A tryptophan near the N terminus stands out in the largely helical, hydrophobic binding site of the target, a VanZ family protein from Bacillus coahuilensis.

Target sequence: MKKMVWTTLPFLYMIAIWLMSSHPADAVVSDRILSGVVKDSLHIVEFALLYALFVMALRAHGHFTGRTNFVVAIVASLYGIVDEFHQSFVPSRSSSIIDVVKDVTGVFILYYFVDRQFFKRTSD

Starting minibinder, 65 residues: SEEMAKALAAMAEKLEKEKAEAFNWFTADGDMSGDDIPMLPIVLDLFYLHLYLRFVQYLLHKASQ

Predicted structure:
Amino acid sequence: MKKMVWTTLPFLYMIAIWLMSSHPADAVVSDRILSGVVKDSLHIVEFALLYALFVMALRAHGHFTGRTNFVVAIVASLYGIVDEFHQSFVPSRSSSIIDVVKDVTGVFILYYFVDRQFFKRTSD
Amino acid sequence: SEEMAKALAAMAEKLEKEKAEAFNWFTADGDMSGDDIPMLPIVLDLFYLHLYLRFVQYLLHKASQ
């Protein structure tokens, strides 16, 4: 039954991300120093976790390959872009190209390490 | 602030205990293969780091009032 848990987690997390992005309270942190660092870290971690959850879902079904790994990295990145676009319509929330870069960077960094760990053998 | 430092330490300890329990739940009875084991710590680390950062965000918001 843990296979079903791994299958559903990325989709539940996508719903959670959407709900958190819809809530103005996440946008209320106004401090310029530590609040900024925490907010940036959340962008990076949030979508990296989504990507990792998709990887675990693929592994639970035996479909984790180099190609499917790249596909889910793209899917997680696209969801981050869509989420930033959605935020631009939420009152008192802002979105920026820099936030998109943070979202994608988190996914891409983790994808790189996962790809090297499981599929790449070349030094280049 | 000393109160914030104590709250952060307490939350970190709590989340580490919860992470260890989650790891044990997912690995119980050999349901996970050895190939999955490198990914499970990554997933759990990211999840609990996300929770910890949300707690830090909450404390910073509270301190700004």

All structures and binding effects here are a prediction model's best guesses, not measurements.

That tryptophan, target Trp6, meets Phe26 from the binder's first helix and Leu40 and Val43 from its second. The second helix runs along the target, from a salt bridge between binder Asp36 and target Arg59 to a contact between binder Leu60 and target Leu34. Each candidate makes substitutions in the reference, meaning the best binder so far.

## Candidate 1: Pro38Asn

Per the model, Pro38Asn probably boosts affinity for the target. Both residues, early in the second helix, only graze target Gln117. New hydrogen bonds appear from the preceding loop, joining binder Asp31 to the backbone of target Met1 and binder Ser33 to target Arg59. Removing the rigid proline may let that loop settle. This becomes the reference.

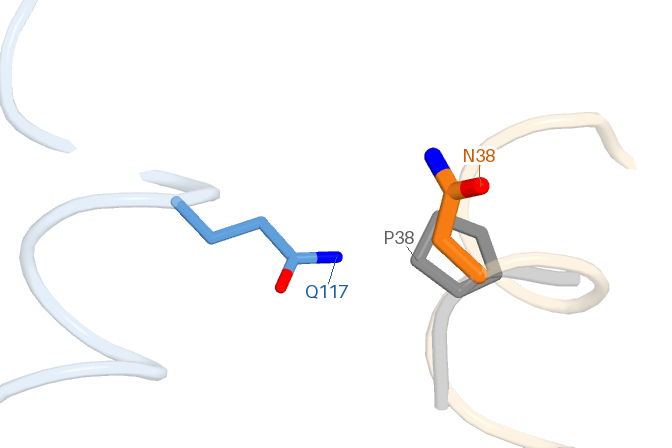
Pro38Asn beside target Gln117, with the old side chain gray, the new one orange and the target blue. Dashes in these pictures mark polar contacts in a single prediction; the text follows the consensus of the predictions, so the two can differ.

## Candidate 2: Met11Lys

Met11Lys, compared with the reference, produces far looser predicted binding. The first-helix methionine has no consistent target contact, and the variant cannot be placed reliably, so contacts do not explain the loss. The reference stays.

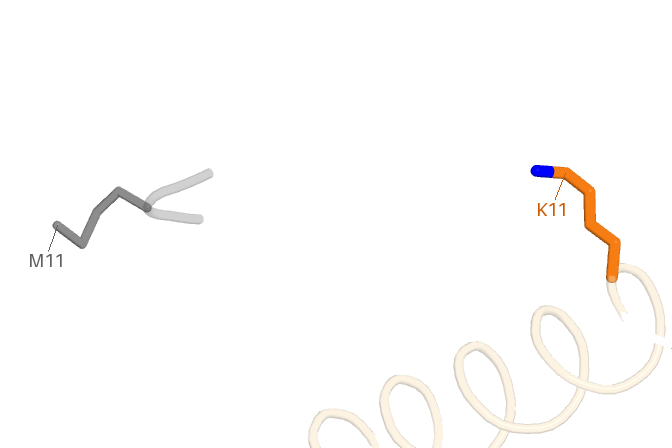
Met11Lys laid onto the earlier pose, with no target residue close enough to draw.

## Candidate 3: Asp29Tyr

Quick pass on Asp29Tyr: it seems to hurt predicted binding. In the reference, this loop aspartate forms a salt bridge with target Lys2, whereas the uncharged tyrosine finds no lasting partner. Binder Asp31 also loses its hydrogen bond to target Met1, and binder His50 its contact with target Tyr13. The negative charge probably helps tether the loop, and Asp29 is kept.

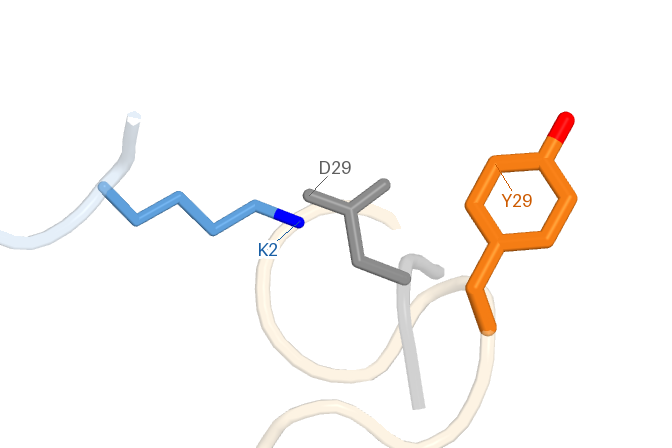
Asp29Tyr with target Lys2.

## Candidate 4: Leu49Arg + Val56Tyr

Upon Leu49Arg + Val56Tyr, the complex is predicted to form far less readily. These second-helix positions previously rest against target Val45 and Val38, respectively, and now no convincing arrangement emerges. A charge against valine is a plausible cause, but the tyrosine's effect cannot be separated from it. Both are dropped.

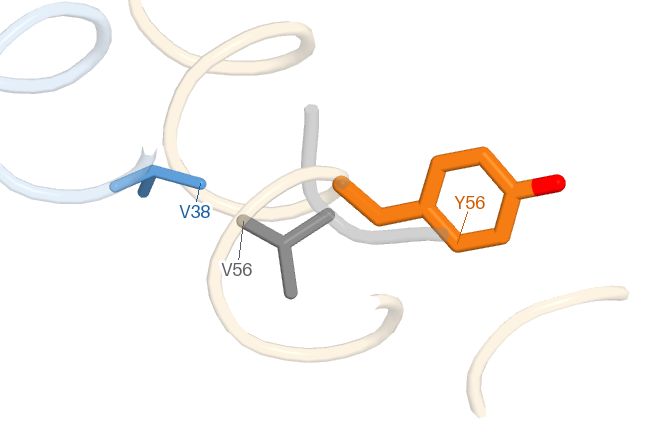
Val56Tyr laid onto the earlier pose, beside target Val38.

## Candidate 5: Val43Met

The model suggests that Val43Met lowers affinity. Methionine keeps the valine's contacts with target Trp6, Ala52 and Met56 and adds target Leu53, while binder Asp36 gains target Met56. The extra contacts do not explain the decline; perhaps a compact side chain fits better here than a long, flexible one. Val43 stays.

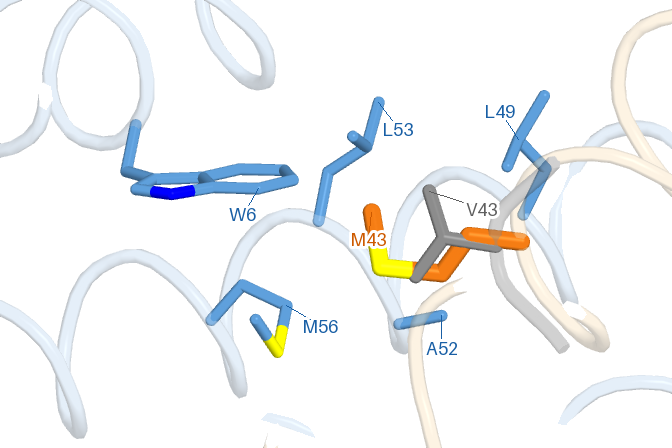
Val43Met among target Trp6, Leu49, Ala52, Leu53 and Met56.

## Candidate 6: Leu53Arg

Set against the reference, Leu53Arg gives much looser modelled binding. The binder's leucine lies against target Ser41 and Leu42, and with arginine the model finds no dependable placement. A long, charged side chain probably suits this partly hydrophobic patch poorly. It is discarded.

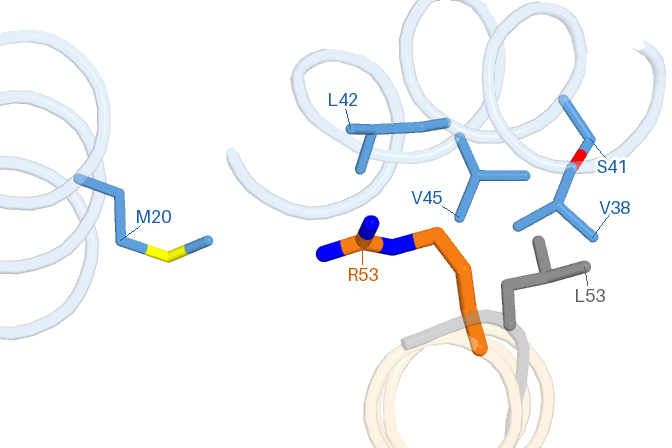
Leu53Arg with target Met20, Val38, Ser41, Leu42 and Val45.

## Candidate 7: Phe26Trp + Asp36Glu

A quick look at Phe26Trp + Asp36Glu: the pair seems to weaken computed binding. The new tryptophan retains target Val5 and Trp6 and adds packing and a backbone hydrogen bond with target Lys2. The glutamate touches target Met56 and Arg59 but lacks the aspartate's salt bridge, and binder Asp31 loses its bond to target Met1. These polar losses may outweigh packing gained nearby, though neither substitution is tested alone. Neither is kept.

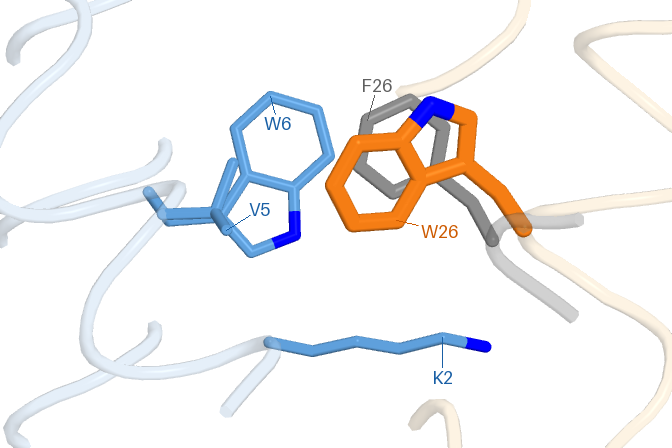
Phe26Trp with target Lys2, Val5 and Trp6.

## Candidate 8: Pro41Lys + Asp45Asn

With Pro41Lys + Asp45Asn, the complex is expected to form far more readily. Neither second-helix position holds a target contact before or after. Elsewhere, binder Met39 gains target Ala52 and binder Leu46 gains target Val45, while binder Ser33 and Val43 release target Arg59 and Met56, respectively. Removing a helix-distorting proline, a negative charge near the hydrophobic face, or both may help the helix seat itself. The pair joins Asn38 in the new reference.

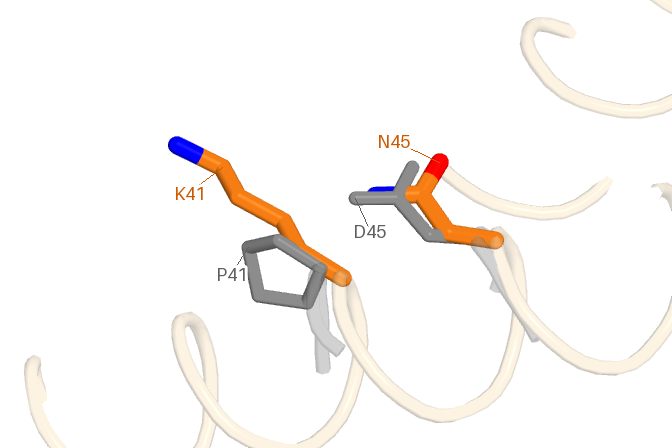
Pro41Lys + Asp45Asn, with no target residue near enough to show.

## Candidate 9: Ile42Met + Leu53Arg

Per the model, Ile42Met + Leu53Arg probably lowers affinity sharply. Methionine only brushes target Leu110, where isoleucine sits snugly. Arginine hydrogen-bonds to target Ser41 but gives up the leucine's packing, and the intervening binder residues lose contacts with target Ala48, Val45 and Tyr13. This echoes Leu53Arg alone, although Ile42Met may contribute. The reference holds.

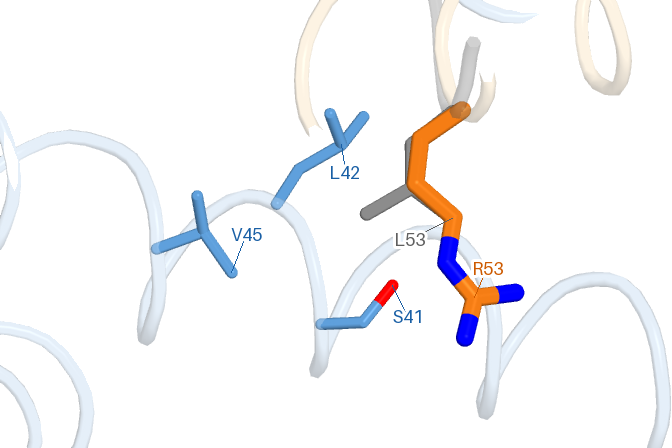
Leu53Arg with target Ser41, Leu42 and Val45.

## Candidate 10: Phe26Gly + Leu53Phe

Relative to the reference, Phe26Gly + Leu53Phe produces far looser predicted binding. No trustworthy bound structure results. Glycine removes the ring that covers target Val5 and Trp6, and phenylalanine may crowd target Ser41 and Leu42. Either could be responsible, and both are set aside.

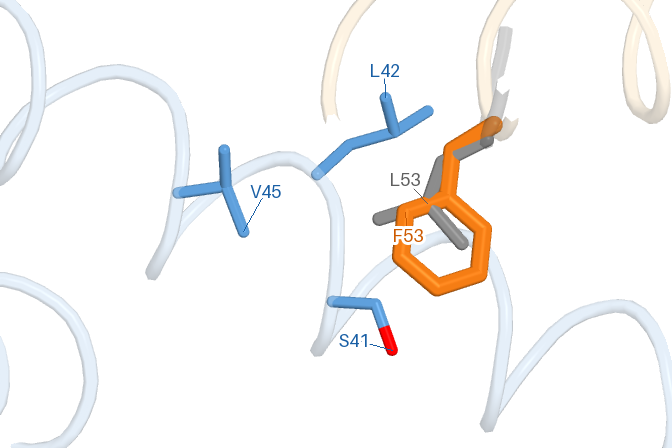
Leu53Phe with target Ser41, Leu42 and Val45.

## Candidate 11: Val56Phe

Quick pass on Val56Phe: it seems binding-neutral in the model. Late in the second helix, the ring keeps the valine's contact with target Val38 and also reaches target Leu34. There appears to be room for bulk but little reward, so Val56 remains.

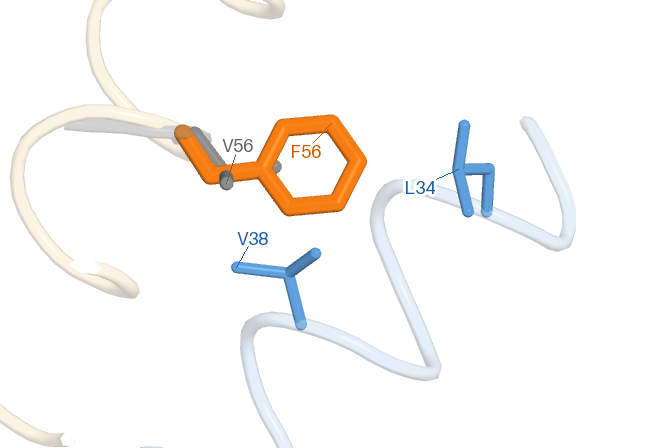
Val56Phe with target Leu34 and Val38.

## Candidate 12: Met11Lys

Upon Met11Lys, the modelled complex forms about as readily as the reference. Neither side chain engages the target consistently. The large loss in candidate 2 thus seems to depend on the background, and Pro41Lys + Asp45Asn may make the design more tolerant. Met11 is retained.

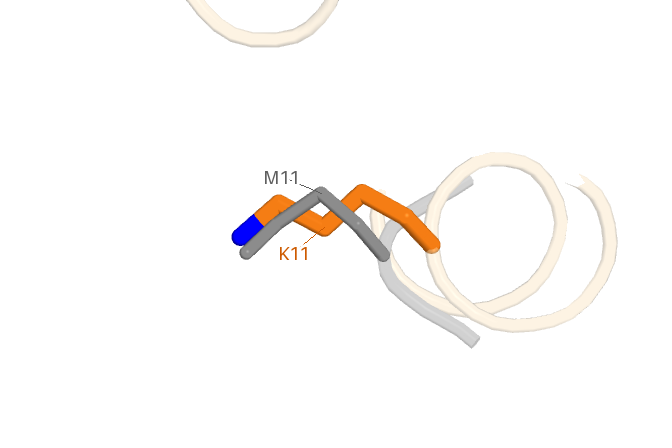
Met11Lys, with no target residue within drawing range.

## Candidate 13: Asn38Lys + His61Gln

According to the model, Asn38Lys + His61Gln probably leaves affinity about the same. Lysine makes fuller contact with target Gln117 than asparagine does. Near the binder's C terminus, glutamine trades a faint touch on target Val28 for equally faint ones on target Ala25, Asp26 and Ala27. Both sites look peripheral, and the reference is unchanged.

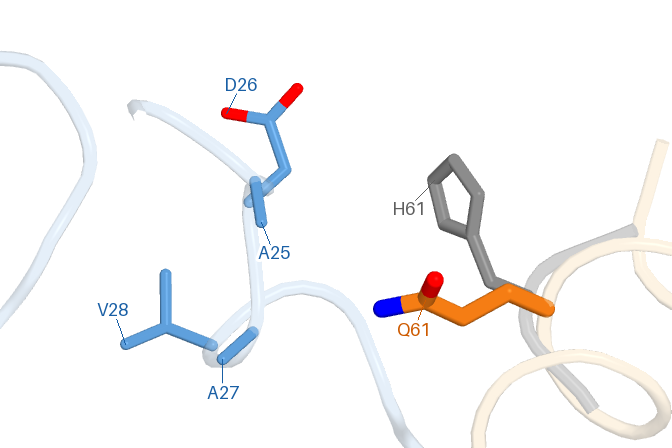
His61Gln with target Ala25, Asp26, Ala27 and Val28.

## Candidate 14: Met39Gln + Leu40Gln

Met39Gln + Leu40Gln, compared with the reference, yields much looser computed binding. Binder Met39 ordinarily nestles among target Ala52, Val55, Met56, Val114 and Phe118, while binder Leu40 leans on target Trp6. With two glutamines the binder has no well-defined placement, probably because polar amides are costly to bury there. The pair is rejected.

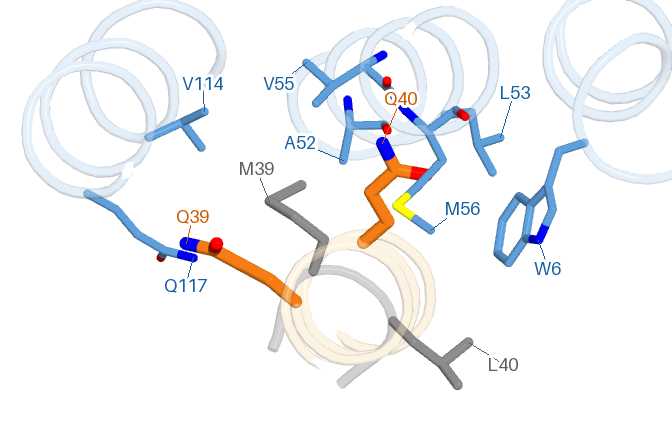
Met39Gln + Leu40Gln laid onto the earlier pose, with target residues including Trp6, Ala52, Val55, Met56 and Val114.

## Candidate 15: Met39Phe + His61Val

First read on Met39Phe + His61Val: it seems to hurt predicted binding. Phenylalanine keeps most of the methionine's partners but loses target Ala52 and reaches target Arg59 and Phe64. Valine settles against target Val29, where histidine only skims Val28, and binder Leu46 loses target Val45. The rigid ring may shift the helix, but His61Val cannot be ruled out. Neither carries forward.

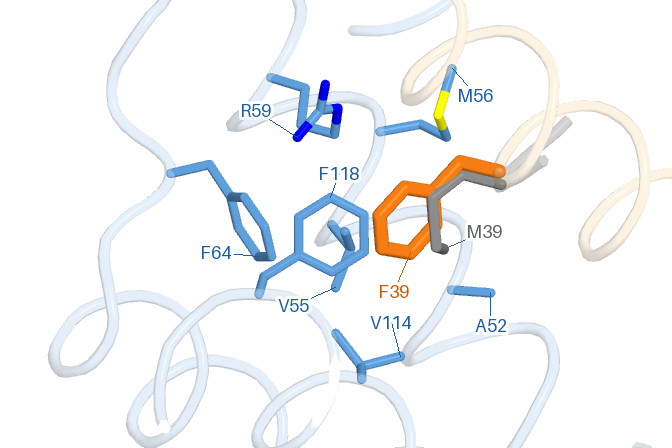
Met39Phe among target Ala52, Val55, Met56, Arg59, Phe64, Val114 and Phe118.

## Candidate 16: Ala10Glu + Ile42Val

After Ala10Glu + Ile42Val, the complex is predicted to form about as readily. First-helix position 10 has no regular target partner either way. Valine preserves the isoleucine's contact with target Leu110, suggesting that a smaller branched side chain suffices. The reference stands.

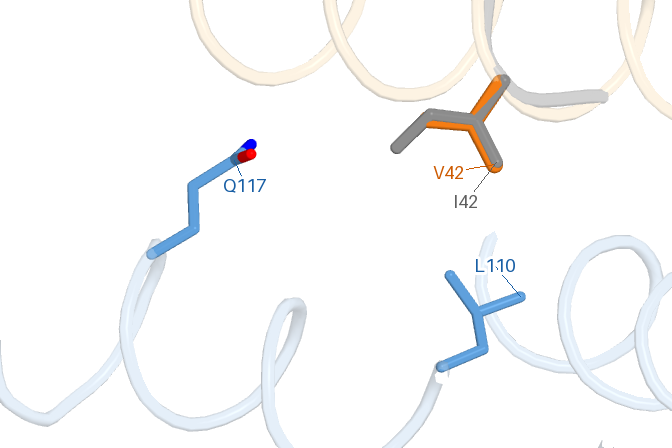
Ile42Val with target Leu110 and Gln117.

## What the predictions favor

The overall best is candidate 8, carrying Pro38Asn + Pro41Lys + Asp45Asn, with a confidently modelled interface and far better predicted binding than the start.

Final sequence: SEEMAKALAAMAEKLEKEKAEAFNWFTADGDMSGDDINMLKIVLNLFYLHLYLRFVQYLLHKASQ

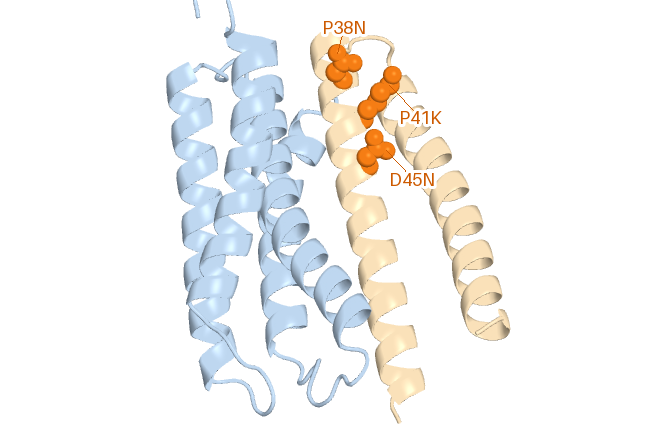
The final complex, with the target pale blue, the binder pale orange and side chains that differ from the start as orange spheres.

The predictions favor a long helix with a hydrophobic face, formed by binder Met39, Leu40, Ile42, Val43, Leu46, Phe47, Leu49, Leu53, Val56 and Leu60, with binder Phe26 helping to cover target Trp6. Among the side chains tried, methionine fares best at 39 (varied only in pairs), compact valine at 43 and leucine at 53. Valine is tolerated at 42 and phenylalanine at 56.

Complementary charges accompany this face. Binder Asp29 pairs with target Lys2, binder Asp36 with target Arg59, and binder Arg54, never varied, with target Glu46.

The predictions disfavor charged or polar side chains on the hydrophobic face and substitutions that break the aspartate salt bridges, and extra contact from bulkier residues brings no evident benefit. Both improvements change positions with little or no target contact, and both remove a proline from the second helix. This suggests that the target is best served by an uninterrupted helix with its hydrophobic face left intact.